# A minibinder against an F5/8 type C domain

The target was an F5/8 type C domain-containing protein from Hexacorallia.

Target sequence: MFLIAACGPLGMEDRRIQDSQINSSSDWDGFHRAALARLHNEMSGGDKGAWSAKEKQIGEYLQIDLGQVTWITHAATQGRHEIDREINQWVMSYKLTYSDDGAEWKEYKEAGQTKVFSANRDRDSVVTNPLFPAIKSRYIRFLPLTWYKHISMRVEIYGCGL

Starting binder sequence: QNKHLRTVVAKHGDYAIIHVLPFYPLPSEKEIAEKKAKIVVKKLKEFLEEYAEVEIVEGEEQAQFRIPLSEKLTKEKIAKKVEELLKEVA

Computed backbone of the complex, before any changes:
């Protein structure tokens, strides 16, 4: 109740979503862990500038537990931050799945078809994709479908409390 | 912030996307929130249709609009109308 926000970012960038709420199918290693997938995150102190999956394969995912059922209206993505700009990694397209219980997952669809979102084409530009319709759920997964060099991403999700 | 509704008015390229979402922190408030949402959706549809063909997706608990923006219909004008409608169902 006291933490019900207006509509807007749900807390990846500003850390209202705690690190323990951010999980993945796999991580390249501990310096590429899921909790680094916050929009606008930058590499720091040995930690790299995004989540990176262990393998380059369809089936990898980044998962956010919002802690409660929430309306989700938009998703935004970035590639991997890198100070020297020598590492070029980003997700180029993804689908979304969502769940209320973390066990039974639904694919996000528009007009009866699984929605494939166009994502990033560079390291740092933010690509924001609206959901039409919105998702009402507690959990959401980004499932990369195509990528440049490796599966690495930073994200934000937007919505409204219930 | 309306007691029973949340709305999002967002620009995406040359379009606006508008979400009208019921808000009911208590389960007993679900019916009133959904009733208010339907009123706003109906009136918002009537408003938007004066400007352009609007794409509407309606579900049991939500409705969403996508409409092209123009000189006569800006994101700010839509947001102002939504605010007005929210006050009417307060």
């Amino acid at each position: 109740m006291f933490l019900i926000a207006a509509c807007g970012p749900l807390g990846m960038e500003d850390r209202r979503i705690q690190d323990s709420q951010i999980n993945s199918s796999s991580d390249w290693d501990g310096f590429h862990r899921a909790a680094l997938a916050r929009l606008h995150n930058e590499m720091s102190g040995g930690d790299k500038g995004a989540w990176s999956a262990k393998e380059k394969q369809i089936g990898e995912y980044l998962q956010i537990d919002l802690g409660q059922v929430t309306w989700i209206t938009h998703a935004a993505t970035q590639g991997r931050h890198e100070i020297d700009r020598e590492i070029n990694q980003w997700v180029m397209s993804y689908k979304l799945t969502y769940s209320d219980d973390g066990a039974e997952w639904k694919e996000y669809k528009e007009a009866g078809q699984t929605k494939v979102f166009s994502a990033n084409r560079d390291r740092d530009s933010v690509v924001t994709n609206p959901l039409f319709p919105a998702i009402k759920s507690r959990y959401i997964r980004f499932l990369p479908l195509t990528w440049y060099k490796h599966i690495s991403m930073r994200v934000e999700i937007y919505g409204c409390g219930l | 912030q309306n007691k029973h509704l949340r709305t999002v008015v967002a620009k995406h390229g040359d379009y606006a996307i508008i979400h009208v979402l019921p808000f009911y922190p208590l389960p007993s408030e679900k019916e009133i929130a959904e009733k208010k949402a339907k009123i706003v959706v109906k009136k918002l549809k009537e408003f938007l249709e004066e400007y352009a063909e609007v794409e509407i997706v309606e579900g049991e608990e939500q409705a969403q609009f996508r409409i092209p923006l123009s000189e006569k219909l800006t994101k700010e004008k839509i947001a102002k109308k939504v605010e007005e409608l929210l006050k009417e169902v307060a």

All structures and binding outcomes described here were predicted by computation, and none was measured in an assay.

## The binder's first and second strands

The predicted binding outcome for H19K was a large loss against the baseline, the best design so far and at this step the starting one. H19, on the binder's second strand, had rested against the target's T73 and A134. With lysine there, no reliable bound arrangement emerged. A flexible, charged chain was probably a poor substitute for a flat ring, and the swap was dropped.

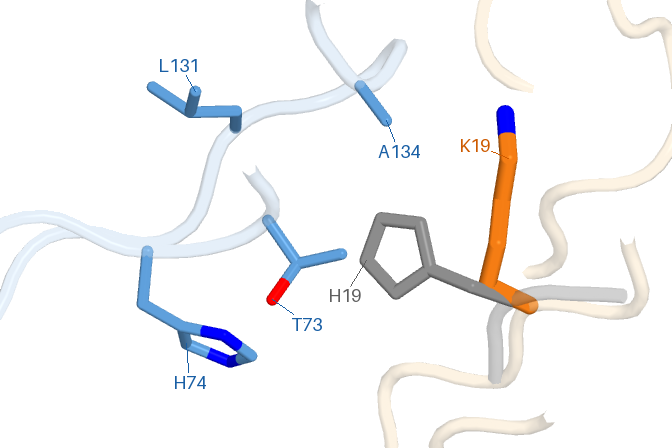
H19K laid onto the earlier design's pose near target T73, H74, L131 and A134, with the old side chain gray, the new one orange and target residues blue. In every panel, a dashed line is a polar contact in that particular model; only those that persist from model to model count as bonds in the text.

Under A10R, predicted binding was essentially unaffected. Alanine on the first strand had only grazed the target's H74, whereas arginine lay against it and formed a hydrogen bond. The added contact brought no clear benefit, perhaps because ordering a long side chain offset it, and alanine stayed.

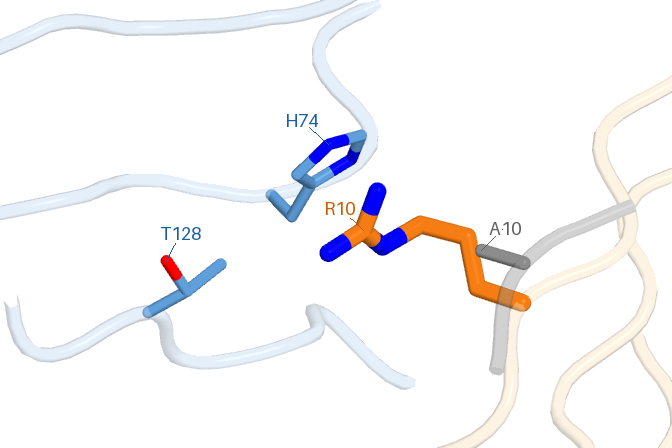
A10R beside target H74 and T128.

Carrying H19Y, the binder was expected to attach more firmly. Tyrosine kept histidine's contacts with target T73 and A134, extended to H74, and hydrogen-bonded to the backbone of T73 and L131. Elsewhere, binder R6 came to touch A6 and binder P22 settled against W71. The longer aromatic side chain appeared to fill the site while placing its hydroxyl within reach of the target's main chain. This design became the baseline.

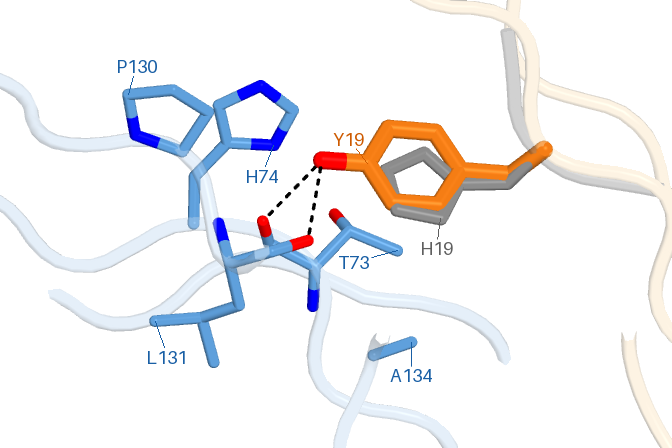
H19Y among target T73, H74, P130, L131 and A134.

The next step, L21V, was a steep regression from the baseline in modelled binding. Leucine on the second strand had spanned the target's W71 and C160, but valine reached only W71. Binder P22 lost its packing and backbone hydrogen bond with W71, and F23 left G161. New contacts from binder Q64 to A134 and from R66 to E110, the latter a salt bridge, did not compensate. Valine was probably too short, and leucine stayed.

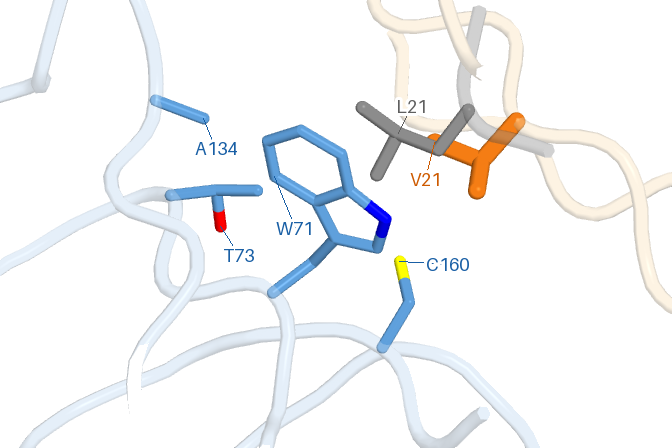
L21V near target W71, T73, A134 and C160.

## Hydrophobic contacts near the target's termini and P130

For F23I, the predicted outcome against the baseline was a wash. Phenylalanine, in the loop after the second strand, had covered the target's terminal G161 and L162, while isoleucine touched only L162. Neither the ring nor the G161 contact therefore seemed essential, although the swap was not kept.

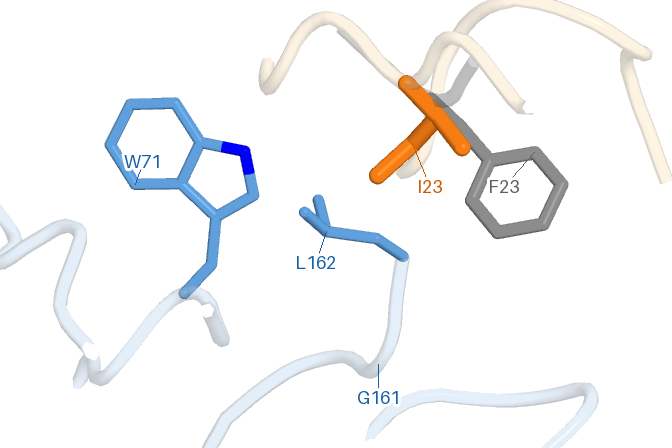
F23I near target W71, G161 and L162.

Under V8N, computed binding was far worse, and the complex could no longer be modelled with confidence. Valine on the first strand had sat against the target's C7. Asparagine is similar in size but polar and less suited to a β-strand, so it may have spoiled a hydrophobic contact, the strand itself, or both. Valine was retained.

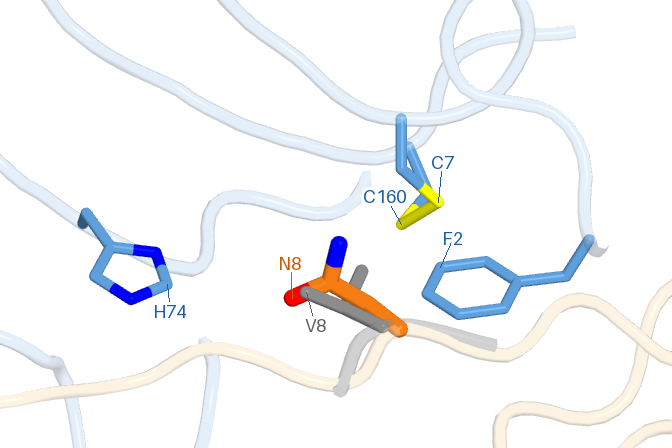
V8N near target F2, C7, H74 and C160.

With I17F, the binder was expected to hold about as firmly as the baseline. Both side chains, on the second strand, lay against the target's P130 and F132. Binder Q64 gained contact with A134, while P22 lost its hold on W71 and Y24 its hydrogen bond to K136. The site apparently accepted either hydrophobic shape, and isoleucine stayed.

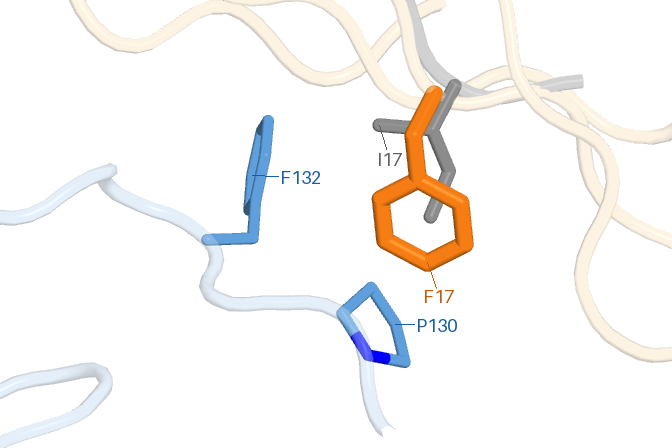
I17F against target P130 and F132.

## The K136 contact and the second strand

E61V registered as a regression in predicted binding. The glutamate, in the loop before the fourth strand, had leaned on the target's W71 and K136 and formed a salt bridge with the lysine. Valine made no lasting contact. Binder Q62 also lost its hydrogen bond to the backbone of A134, and R6 and P22 lost packing on A6 and W71. Removing the charge opposite K136 was a plausible cause, and the swap was rejected.

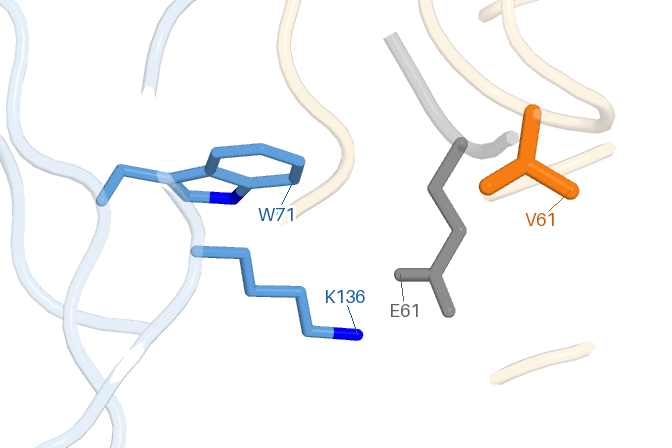
E61V near target W71 and K136.

The modelled outcome for Y19N was a loss relative to the baseline. Asparagine touched only the target's T73, giving up tyrosine's backbone hydrogen bonds and its packing on H74 and A134. Binder R6 and Q64 found new hydrogen bonds to the target's backbone, while P22 lost its bond to W71. Together with the histidine and lysine variants, this suggested that polarity alone was insufficient and that the site favored a ring with tyrosine's reach. Y19 remained.

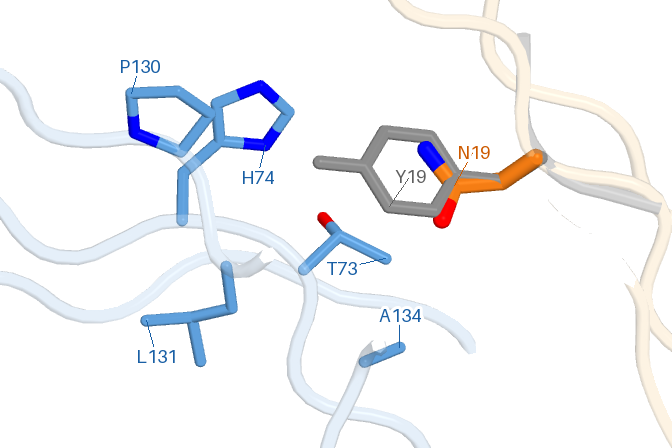
Y19N among target T73, H74, P130, L131 and A134.

Under I17R, predicted binding was much worse, with no dependable placement of the binder on the target. Isoleucine had faced the target's P130 and F132, a nonpolar surface offering little to a charged group. Since phenylalanine had been tolerated, hydrophobic character seemed to matter more than exact shape. The swap was discarded.

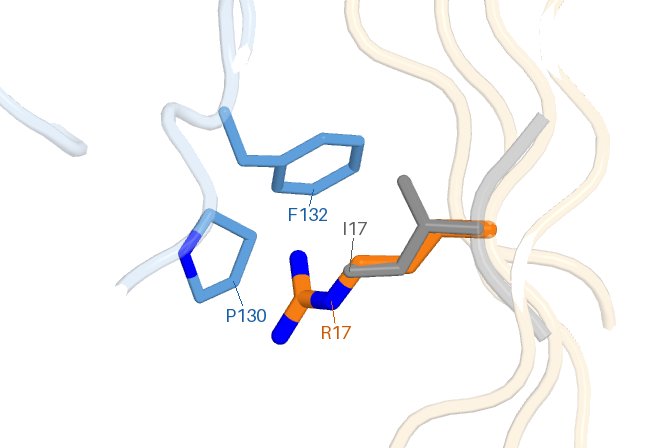
I17R near target P130 and F132.

Bearing E61D, the binder was predicted to attach with roughly equal firmness. Aspartate preserved the salt bridge to target K136 but lost glutamate's packing on that residue and W71. Binder P22 lost its W71 contacts and Q62 its hydrogen bond to A134, while Q64 gained packing on A134. Set beside the valine result, this pointed to negative charge as the main requirement. The baseline kept glutamate.

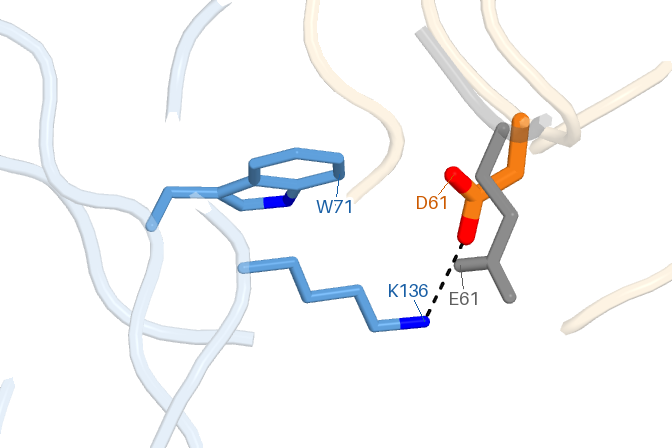
E61D near target W71 and K136.

L21W marked a regression from the baseline in computed binding. Tryptophan kept leucine's contacts with target W71 and C160 and added T73, but binder P22 lost its packing and hydrogen bond with W71. Binder R6 traded contact with A6 for a hydrogen bond to the backbone of A5, and Q64 reached A134. The bulky ring may have crowded the site. With both a smaller and a larger residue faring worse, leucine looked the best fit of the three and stayed.

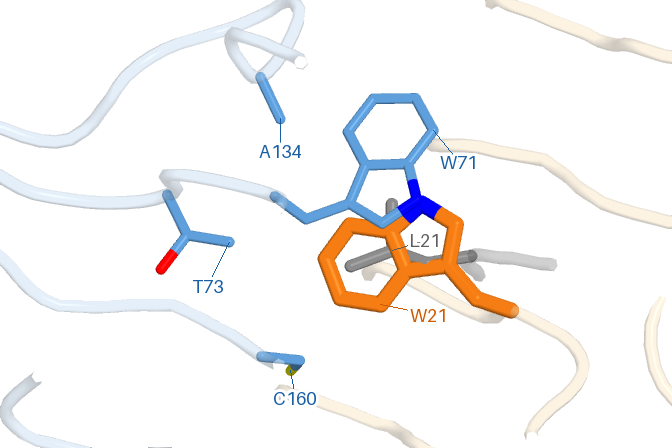
L21W near target W71, T73, A134 and C160.

## The F132 patch and the H74 margin

The predicted binding outcome for Q64V was a gain over the baseline. Glutamine on the fourth strand had lain against the target's F132 and P133 and hydrogen-bonded to the backbone of A134. Valine kept the packing without the bond, and binder I17 lost touch with F132. The contacts alone did not explain the gain, but valine favors β-strands and may have suited this nonpolar patch better. It joined Y19 in the baseline.

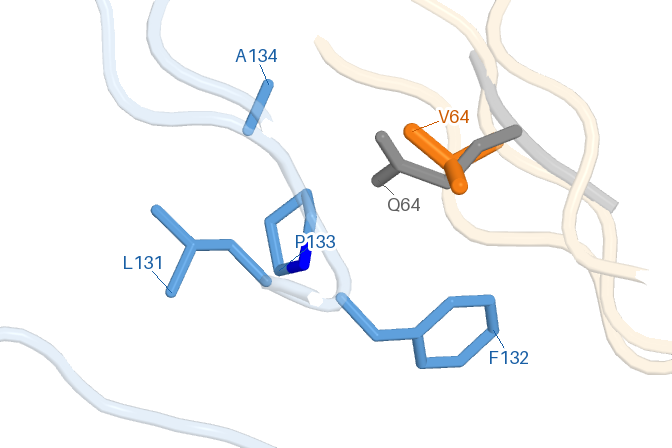
Q64V beside target L131, F132, P133 and A134.

Under A10G, modelled binding was about the same. Glycine gave up alanine's faint contact with the target's H74 and made no other that persisted. As arginine had also made little difference, this first-strand position appeared to contribute little. Alanine was again retained.

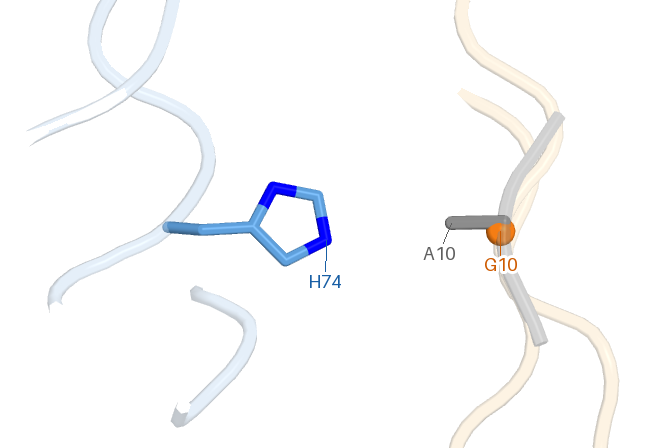
A10G near target H74.

Carrying R66I, the binder was expected to attach less firmly. Isoleucine on the fourth strand still touched the target's F132, as arginine had, but binder E55 lost contact with F132, V64 with P133, and E61 its packing on K136. Arginine can lay its charged, planar end over an aromatic ring, and it may also have steadied its neighbors. R66 stayed.

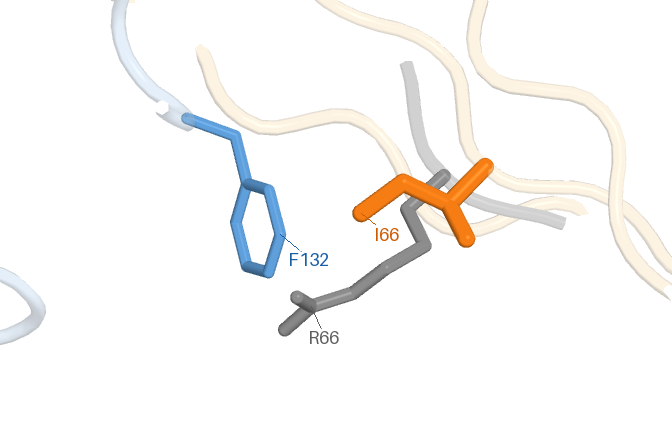
R66I against target F132.

## The first helix and the W71 edge

S28K came out as no real change from the baseline in predicted binding. Neither serine nor lysine at this position in the binder's first helix made a sustained contact with the target, which probably explained why the added charge mattered so little. The swap was not carried forward.

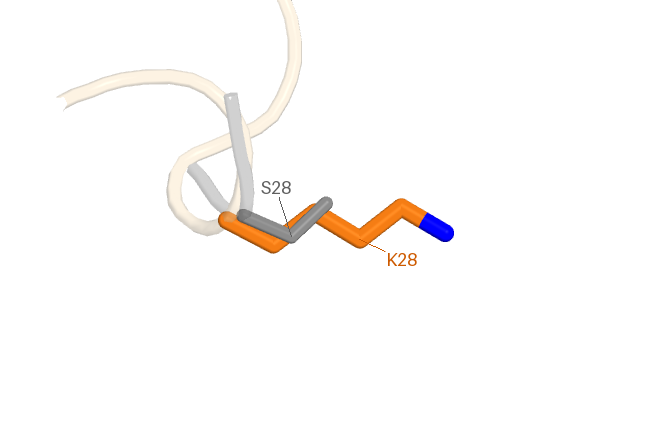
S28K, with no target residue close enough to be drawn.

For P22A, the computed binding outcome was a gain. Alanine on the second strand kept the backbone hydrogen bond to the target's W71 but lost proline's packing against it, and binder E61 lost its packing on K136. These contacts did not account for the improvement. Replacing proline frees the backbone and restores an amide hydrogen, which may have let the strand sit more comfortably. The swap was kept.

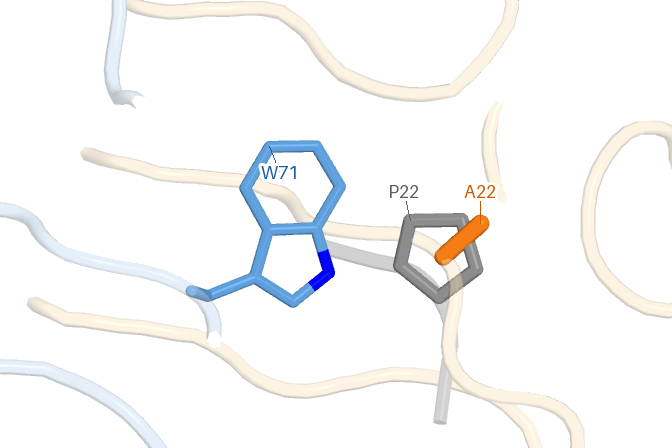
P22A beside target W71.

## The assembled interface

The best design overall carried H19Y/P22A/Q64V. It was predicted to bind far better than the starting design, and its interface was modelled with confidence.

Final binder sequence: QNKHLRTVVAKHGDYAIIYVLAFYPLPSEKEIAEKKAKIVVKKLKEFLEEYAEVEIVEGEEQAVFRIPLSEKLTKEKIAKKVEELLKEVA

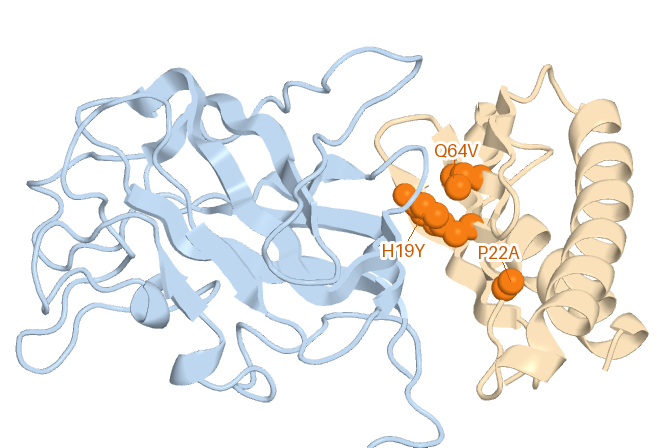
The whole final complex, with the target pale blue, the binder pale orange and the side chains that differ from the start as orange spheres.

Against this target, the predictions favored a binder sheet with hydrophobic side chains of suitable size and a few well-placed polar groups. At binder position 19 they favored tyrosine, reaching the backbone of target T73 and L131. Around it they favored valine at 8 against C7, isoleucine or phenylalanine at 17 against P130, and leucine at 21 beside W71. Alanine was preferred to proline at 22, where the backbone bonded to W71. The target's F132 and P133 patch was best served by valine at binder position 64 with arginine at 66, and its K136 by an acidic residue at 61. Binder positions 10, 23 and 28 tolerated the swaps tried.

The predictions argued against asparagine at 8, arginine at 17, lysine or asparagine at 19, and a smaller or much bulkier residue at 21. They also disfavored trading the charged side chains at 61 and 66 for branched hydrophobic ones. Extra contacts were not a dependable guide, since predicted binding could fall when a side chain touched more of the target and rise when it touched less.